# Antibody variants against UPF0250 protein GCM10007876_29280

The target was UPF0250 protein GCM10007876_29280 from Oceanospirillaceae.

Target sequence: MQNQEPPKIEFPCPGYPIKVLGENAHDFQDFVIETLRGLMPEDDIDLLGMRSAPSRNGRFLSITVKIVAQSEGHLSTIHETFMSSSRVRMVL

Starting antibody Fv, numbered sequentially along each chain: VH: QVQLQQSGAELVRPGTSVKISCKASGYSFTAHNMGWVKQRPGHGLEWIGDIDPLLQTTNYNEKFKGKATLTADTSSSTAYMQLSSLTSEDSAVYFCATTYKQRIYWGQGTTLTVSS VL: DIQMTQSSSSFSVSLGDRTTITCKASEDIISQLAWFQQKPGNAPRLLISGASNLQTGVPSRFSGSGSGKDYTLSITSLQTEDVATYYCQQSFMETPTFGGGTKLEIK

Predicted structure:
């Protein structure tokens, strides 16, 4: 930490929170889980700590989950993979 | 081996405060949220809130805002819950819990008795 | 908050029998439901997540089912070690809430 900026995330970063906002459908959580399984080992996904919440008007579903992020490139790949689906509105 | 070790039983007077600790071992403390649950006889289980030790952010059950304060000390891998303005309704067993590798791990519970 | 109702607070069953415990949510929780077992003096033990996903190490005589607002825990061939209190919990909303619990006793 040589800069005056806030500390940067060091990788691998366990406990990295990912939020996926998208289609409010019964299988959307399963879609998020399967997408993550294609991008990392299952033990790197905190499935039991995963939370879902509908948007205020119920049009969207927000999925929040902690993962082990391996690098900035890994995070970019996760983001791009989710955003390639029309079911996903936003990834944070 | 994941373990959550809570502080011992407390007997306190109404109107005071208490701080219950939960020391974590066997996993990366900052990688997992720590949750807290209240259990009173006849009232079942109530989720109080959780804390993300990495970001130091909290999420509270609205019912416990102003009653419970959750903190985490990353240097000692210990989570804390402070309960304020104690009344007899706060007499309960309190559990800490975390998720790790597809399992939930619980502390042994801390019994709080608020008695005049 | 989403209210979780377990209609029976307790009941007695015979060894070897099949029993069911029900849990009703005040809103659709999209199968974001867990079942916990708790014996006196112990912390709760997760049995079922996602309404029907049996946790590793939990005997196969336990199963979960349901959708929408209505969920069921089933125990076939009841054993003495199954005497406990059972809680459902929803985790769909940011504030997880529990049912009131159902205590199983042996006749």
């Amino acid at each position: 930490m040589q800069n005056q900026e806030p500390p940067k995330i060091e990788f691998p970063c366990p406990g990295y929170p990912i939020k996926v906002l998208g289609e409010n459908a019964h299988d959307f959580q399963d879609f998020v889980i399967e997408t993550l399984r294609g991008l990392m080992p299952e033990d790197d996904i905190d499935l039991l700590g995963m939370r879902s919440a509908p948007s205020r008007n119920g049009r969207f579903l927000s999925i929040t989950v902690k993962i082990v992020a391996q690098s900035e490139g890994h995070l970019s790949t996760i983001h791009e993979t989710f955003m390639s689906s029309s079911r996903v509105r936003m990834v944070l | 081996q994941v373990q959550l070790q809570q502080s011992g039983a407390e007997l306190v007077r109404p109107g005071t405060s208490v701080k219950i600790s939960c020391k974590a071992s066997g996993y990366s403390f900052t990688a997992h949220n720590m949750g807290w649950v209240k259990q009173r006889p006849g009232h079942g289980l109530e989720w109080i809130g959780d804390i993300d030790p990495l970001l130091q952010t909290t999420n509270y059950n609205e019912k416990f805002k102003g009653k419970a304060t959750l903190t985490a000390d990353t240097s000692s891998s210990t989570a804390y819950m402070q309960l304020s303005s104690l009344t007899s309704e706060d007499s309960a067993v309190y559990f800490c819990a975390t998720t790790y590798k597809q399992r939930i791990y619980w502390g042994q519970g801390t019994t709080l008795t608020v008695s005049s | 908050d989403i209210q979780m109702t377990q209609s029976s607070s307790s009941f007695s069953v015979s060894l070897g029998d099949r029993t069911t415990i029900t849990c009703k949510a005040s809103e659709d929780i999209i199968s974001q439901l867990a079942w916990f077992q708790q014996k006196p003096g112990n912390a709760p033990r997760l049995l079922i997540s996602g309404a029907s996903n049996l946790q590793t190490g939990v005997p196969s005589r336990f199963s979960g089912s349901g959708s929408g607002k209505d969920y069921t825990l089933s125990i076939t061939s009841l054993q003495t070690e199954d005497v406990a209190t059972y809680y459902c919990q929803q985790s769909f909303m940011e504030t997880p809430t529990f049912g009131g619990g159902t205590k199983l006793e042996i006749k």

All structures and binding effects described here were predicted by computation, and none was measured.

## The heavy-chain CDR-H2 and the CDR3 loops

The first mutant changed D to N at heavy-chain position 52 and N to Y at heavy-chain position 59. It ranked far lower than the starting baseline. D52 had formed a salt bridge with target K66, which a neutral amide cannot do, while N59 had only grazed target R51. The mutant could not be placed reliably, leaving its contacts unknown.

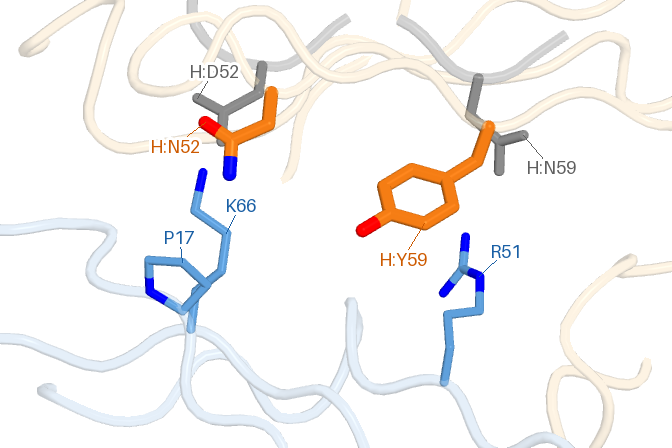
Heavy-chain D to N at 52 and N to Y at 59 near target P17, R51 and K66, with old side chains gray, new ones orange and target residues blue. Each close-up shows one of several predicted models, with close polar atoms joined by dashes; the text goes by what most predictions agree on, which may be fewer bonds.

Changing Q to V at heavy-chain position 102 and M to T at light-chain position 93 was predicted to destabilize the complex greatly. Q102 had hydrogen-bonded to the backbone of target E42 and I45, and M93 had rested against target P54. No dependable structure emerged, but valine lacks the amide that made those bonds.

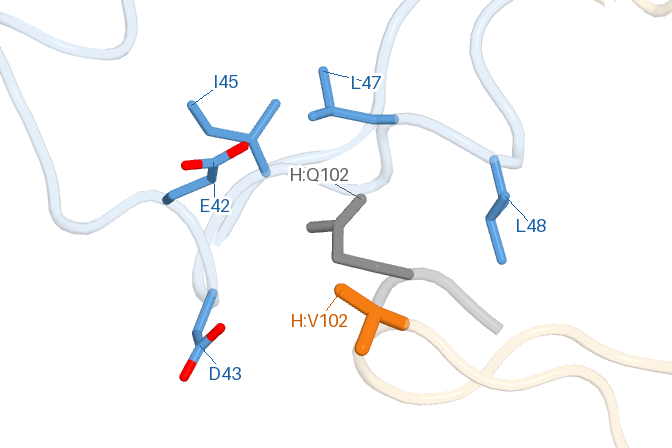
Heavy-chain Q to V at 102, with target E42, I45 and L47.

With D to N at heavy-chain position 52 and L to S at heavy-chain position 54, the mutant came out far behind in the prediction. L54 had only brushed target G15, and the new binding geometry was uncertain. Removal of the charge facing target K66 was again a plausible cause.

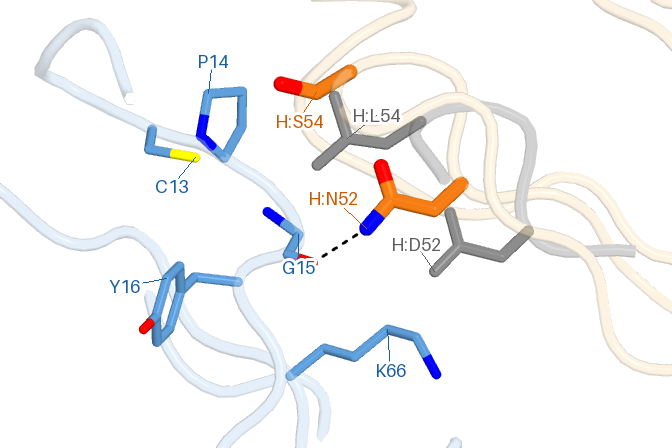
Heavy-chain D to N at 52 and L to S at 54, with target G15 and K66.

A mutant carrying R to F at heavy-chain position 103 and I to L at heavy-chain position 104 was inferior by the score. Both CDR-H3 positions made marginal contact with target L48 before and after, so the contacts did not explain the decline.

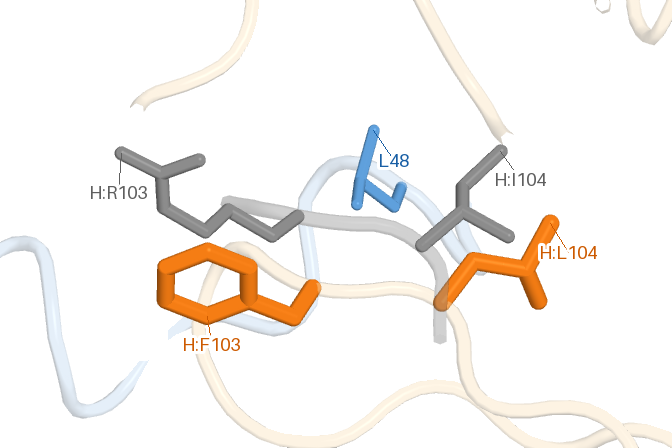
Heavy-chain R to F at 103 and I to L at 104, beside target L48.

## Around target R51, D46 and S52

Changing D to Q at heavy-chain position 50 ranked higher, and this mutant became the baseline. D50 had skimmed target R51, whereas Q50 held no persistent target contact. Elsewhere, heavy-chain N33 gained packing against target K66. The benefit may have been indirect, perhaps from removing a charge that lacked a good partner.

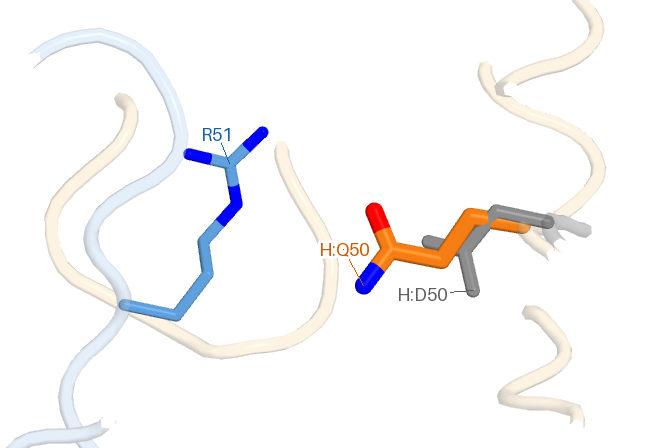
Heavy-chain D to Q at 50, near target R51.

Next came H to S at heavy-chain position 32 and P to L at light-chain position 96. The pair was predicted to stabilize the complex greatly and was carried forward. H32 had grazed target K66; the smaller S32 hydrogen-bonded to target D46. L96 packed against target R51, which proline had scarcely reached.

Other residues engaged too: the heavy-chain T30 backbone hydrogen-bonded to target K66, heavy-chain K101 met target D43, and light-chain E94 shifted from target A53 to R51. This suggested a better fit across several loops, though neither change could be credited alone.

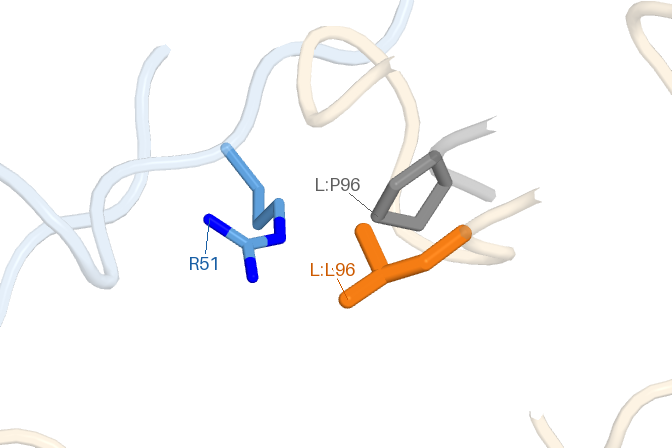
Light-chain P to L at 96, beside target R51.

The mutant with A to K at heavy-chain position 31 and F to L at light-chain position 92 ranked lower than the new baseline. K31 kept the contact with target P14 and added a hydrogen bond to the target D43 backbone. L92 preserved both the backbone hydrogen bond and the packing with target S52. These contacts left the result unexplained.

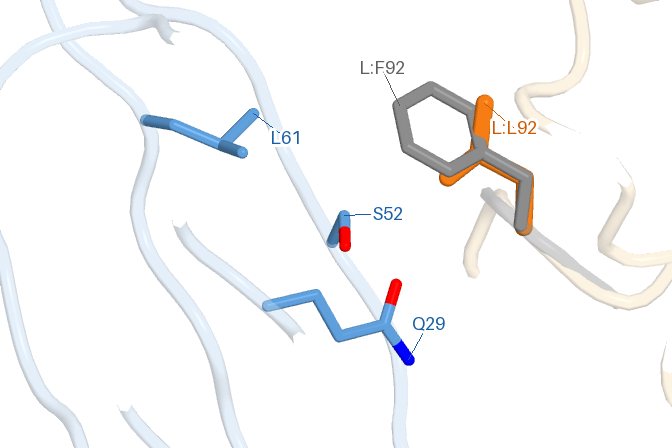
Light-chain F to L at 92, with target Q29, S52 and L61.

## Around target P17, H26 and K66

Changing L to F at heavy-chain position 54 left the ranking about level, so the baseline stood. Leucine had lightly touched target C13, G15, Y16, P17 and K66, while phenylalanine settled against C13 and P17. Closer packing here brought no evident predicted advantage.

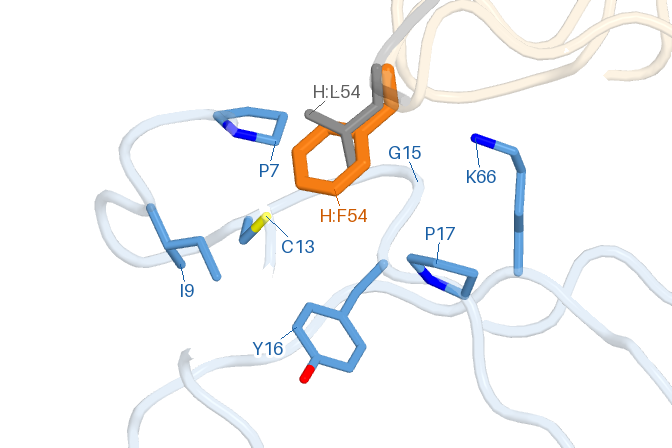
Heavy-chain L to F at 54, with target C13, P17 and K66.

Combining T to A at heavy-chain position 57 with D to E at light-chain position 28 came out roughly even and was not kept. Neither residue at 57 engaged the target consistently, and either acid at 28 just reached target H26. Light-chain I30 lost its packing on H26 without a clear net cost.

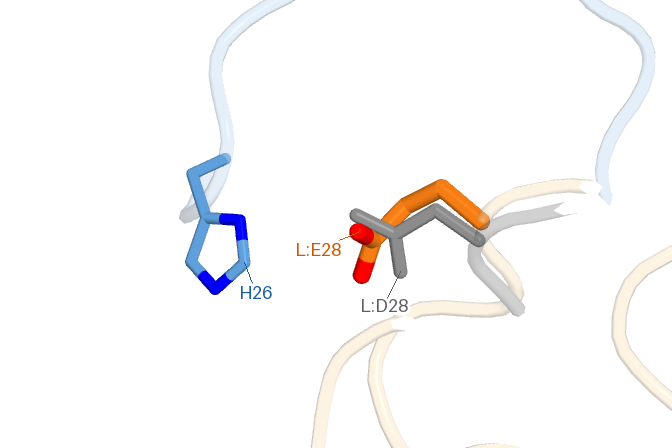
Light-chain D to E at 28, near target H26.

The single change of D to T at heavy-chain position 52 was predicted to destabilize the complex. The salt bridge with target K66 dwindled to a glancing contact, and the heavy-chain T30 backbone lost its bond to that lysine. This mutant isolated position 52 and supported the inference that K66 favored a negatively charged partner there.

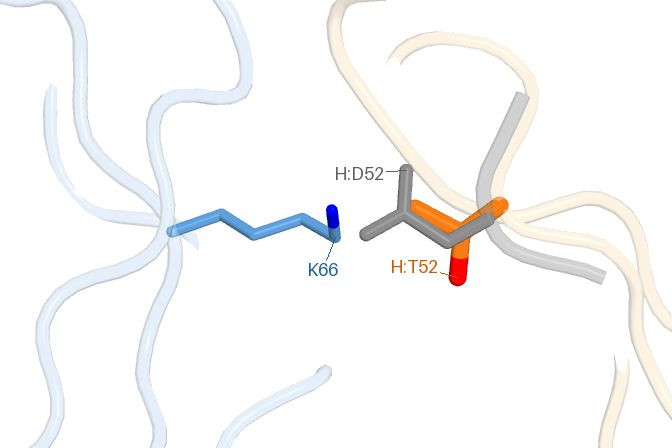
Heavy-chain D to T at 52, facing target K66.

## The CDR3 loops and flanking positions

Changing L to V at heavy-chain position 55 and Q to V at heavy-chain position 102 was far inferior by the score. V55 lost leucine's contact with target P17. V102 only brushed target L48, giving up glutamine's bonds to the target E42 and I45 backbone and its packing against L47. Either shortened side chain could have contributed.

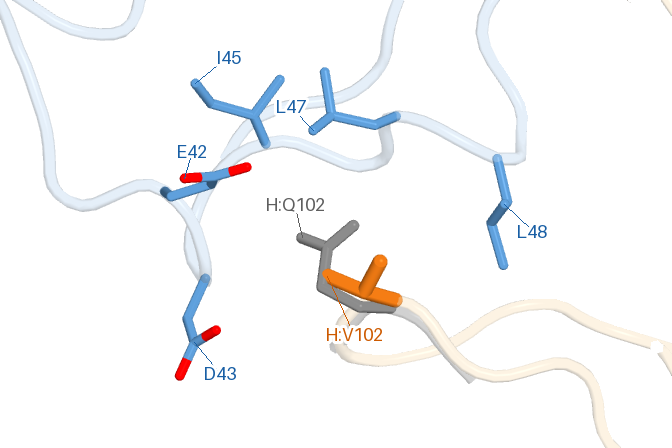
Heavy-chain Q to V at 102, with target E42, I45, L47 and L48.

With T to K at heavy-chain position 57 and L to F at light-chain position 96, the mutant came out behind in the prediction. Position 57 remained without a lasting contact, F96 still lay against target R51, and heavy-chain N33 gained a hydrogen bond to target K66. The contacts offered no clear cause.

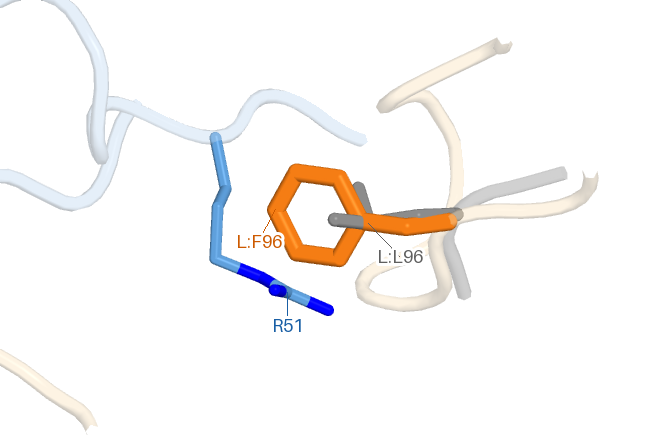
Light-chain L to F at 96, beside target R51.

Pairing T to N at heavy-chain position 57 with T to Y at heavy-chain position 99 ranked lower. Position 57 again had no stable target partner. Y99 retained packing against target L48 but lost threonine's hydrogen bond to target D46, and the bond from heavy-chain T30 to target K66 disappeared. Tyrosine probably carried its hydroxyl too far out to replace threonine's.

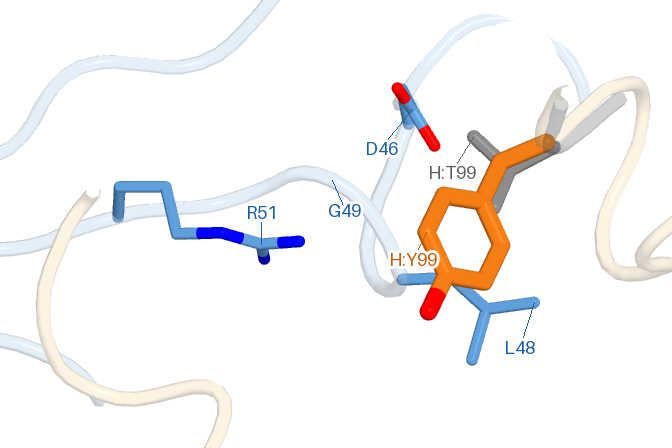
Heavy-chain T to Y at 99, with target D46 and L48.

A mutant with L to N at heavy-chain position 55 and T to Y at heavy-chain position 57 roughly tied with the baseline, which was retained. N55 kept only a faint version of leucine's contact with target P17, and Y57 found no regular partner. This tolerance hinted that position 102 had mattered more in the earlier double-valine mutant.

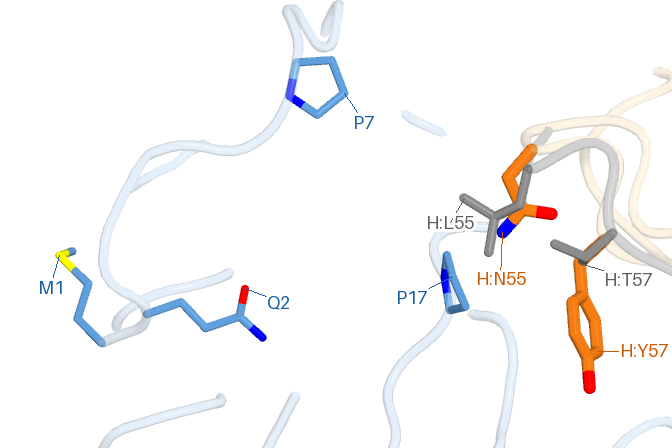
Heavy-chain L to N at 55 and T to Y at 57, with target P7 and P17.

Together, T to F at heavy-chain position 99 and D to S at light-chain position 28 were predicted to destabilize the complex severely. F99 still met target L48 but had no hydroxyl for target D46, and S28 lost the slight contact with target H26. Heavy-chain T30 and K101 also released target K66 and D43, respectively, although heavy-chain N33 gained a hydrogen bond to K66. The bulky ring may have displaced neighboring loops.

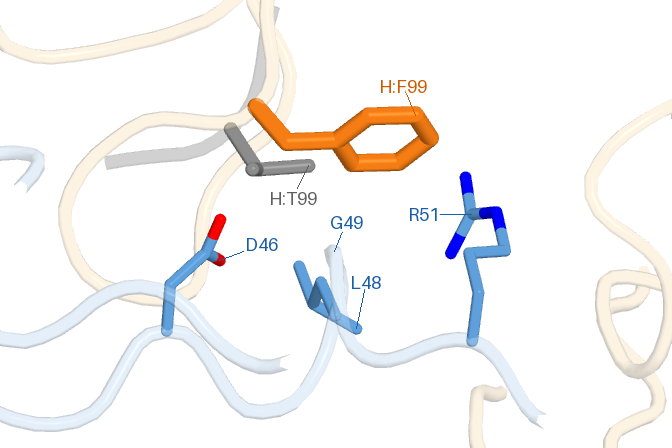
Heavy-chain T to F at 99, with target D46 and L48.

Changing T to S at heavy-chain position 99 and I to Y at light-chain position 30 came out ahead in the prediction and set a new baseline. S99 preserved the hydrogen bond to target D46 and the packing against L48. Y30 stayed against target H26 and added a hydrogen bond to target N24, which isoleucine's side chain could not offer. The two contributions were not separated. Heavy-chain T30 lost its bond to target K66 here too, suggesting that bond was dispensable.

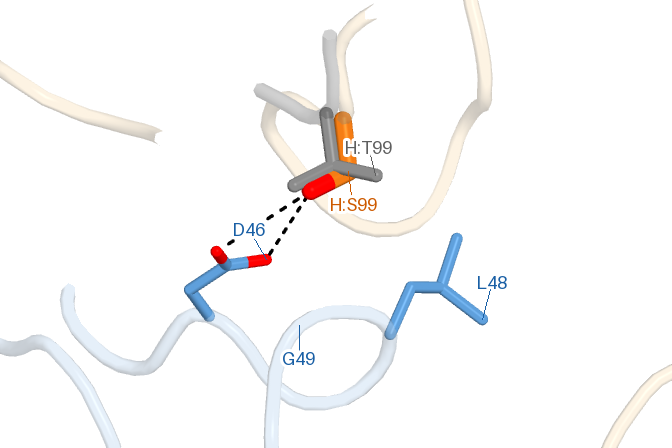
Heavy-chain T to S at 99, with target D46, L48 and G49.

The mutant with Q to I at heavy-chain position 102 and D to Q at light-chain position 28 was inferior by the score. I102 lost the bonds to the target E42 and I45 backbone and only skimmed L47 and L48. D28 had hydrogen-bonded to target H26 in this baseline, whereas Q28 made no sustained contact. Heavy-chain S32 also lost its bond to target D46. Any of these polar losses could have mattered.

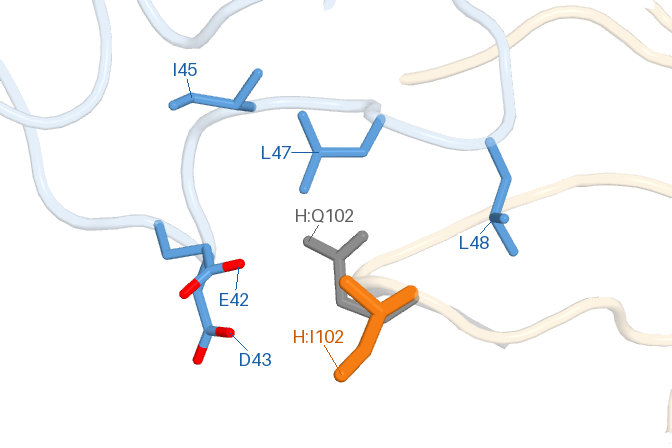
Heavy-chain Q to I at 102, with target E42, I45, L47 and L48.

## The whole interface

The best design carried H to S at 32, D to Q at 50 and T to S at 99 in the heavy chain, with I to Y at 30 and P to L at 96 in the light chain. It ranked far higher than the start, and its interface was predicted with confidence.

Final sequence: VH: QVQLQQSGAELVRPGTSVKISCKASGYSFTASNMGWVKQRPGHGLEWIGQIDPLLQTTNYNEKFKGKATLTADTSSSTAYMQLSSLTSEDSAVYFCATSYKQRIYWGQGTTLTVSS VL: DIQMTQSSSSFSVSLGDRTTITCKASEDIYSQLAWFQQKPGNAPRLLISGASNLQTGVPSRFSGSGSGKDYTLSITSLQTEDVATYYCQQSFMETLTFGGGTKLEIK

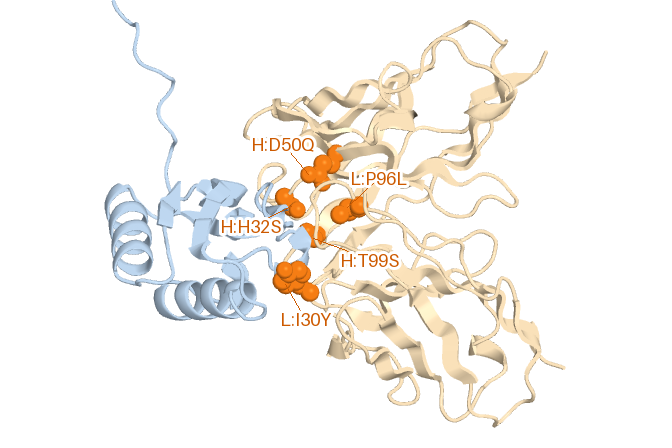
The final complex, with the target pale blue, the binder pale orange and side chains that differ from the start as orange spheres.

On the heavy chain, the predictions favored well-placed polar groups: an acid at 52 for target K66, glutamine at 102 for the target E42 and I45 backbone, and small hydroxyl-bearing residues at 32 and 99 for target D46. Neutral glutamine was preferred to aspartate at 50.

On the light chain, they favored leucine at 96 against target R51 and tyrosine at 30 against target N24 and H26, though each was tested only alongside another change. Retained light-chain residues extended the modelled interface: D28 and Q32 hydrogen-bonded to target H26 and Q29, while hydrophobic L46, F92 and M93 covered target L48, S52, P54 and L61.

Extra bulk at heavy-chain 54 or 57 brought no evident gain. The predictions favored avoiding a neutral residue at heavy-chain 52, aromatic rings at heavy-chain 99 and branched hydrophobic side chains at heavy-chain 102.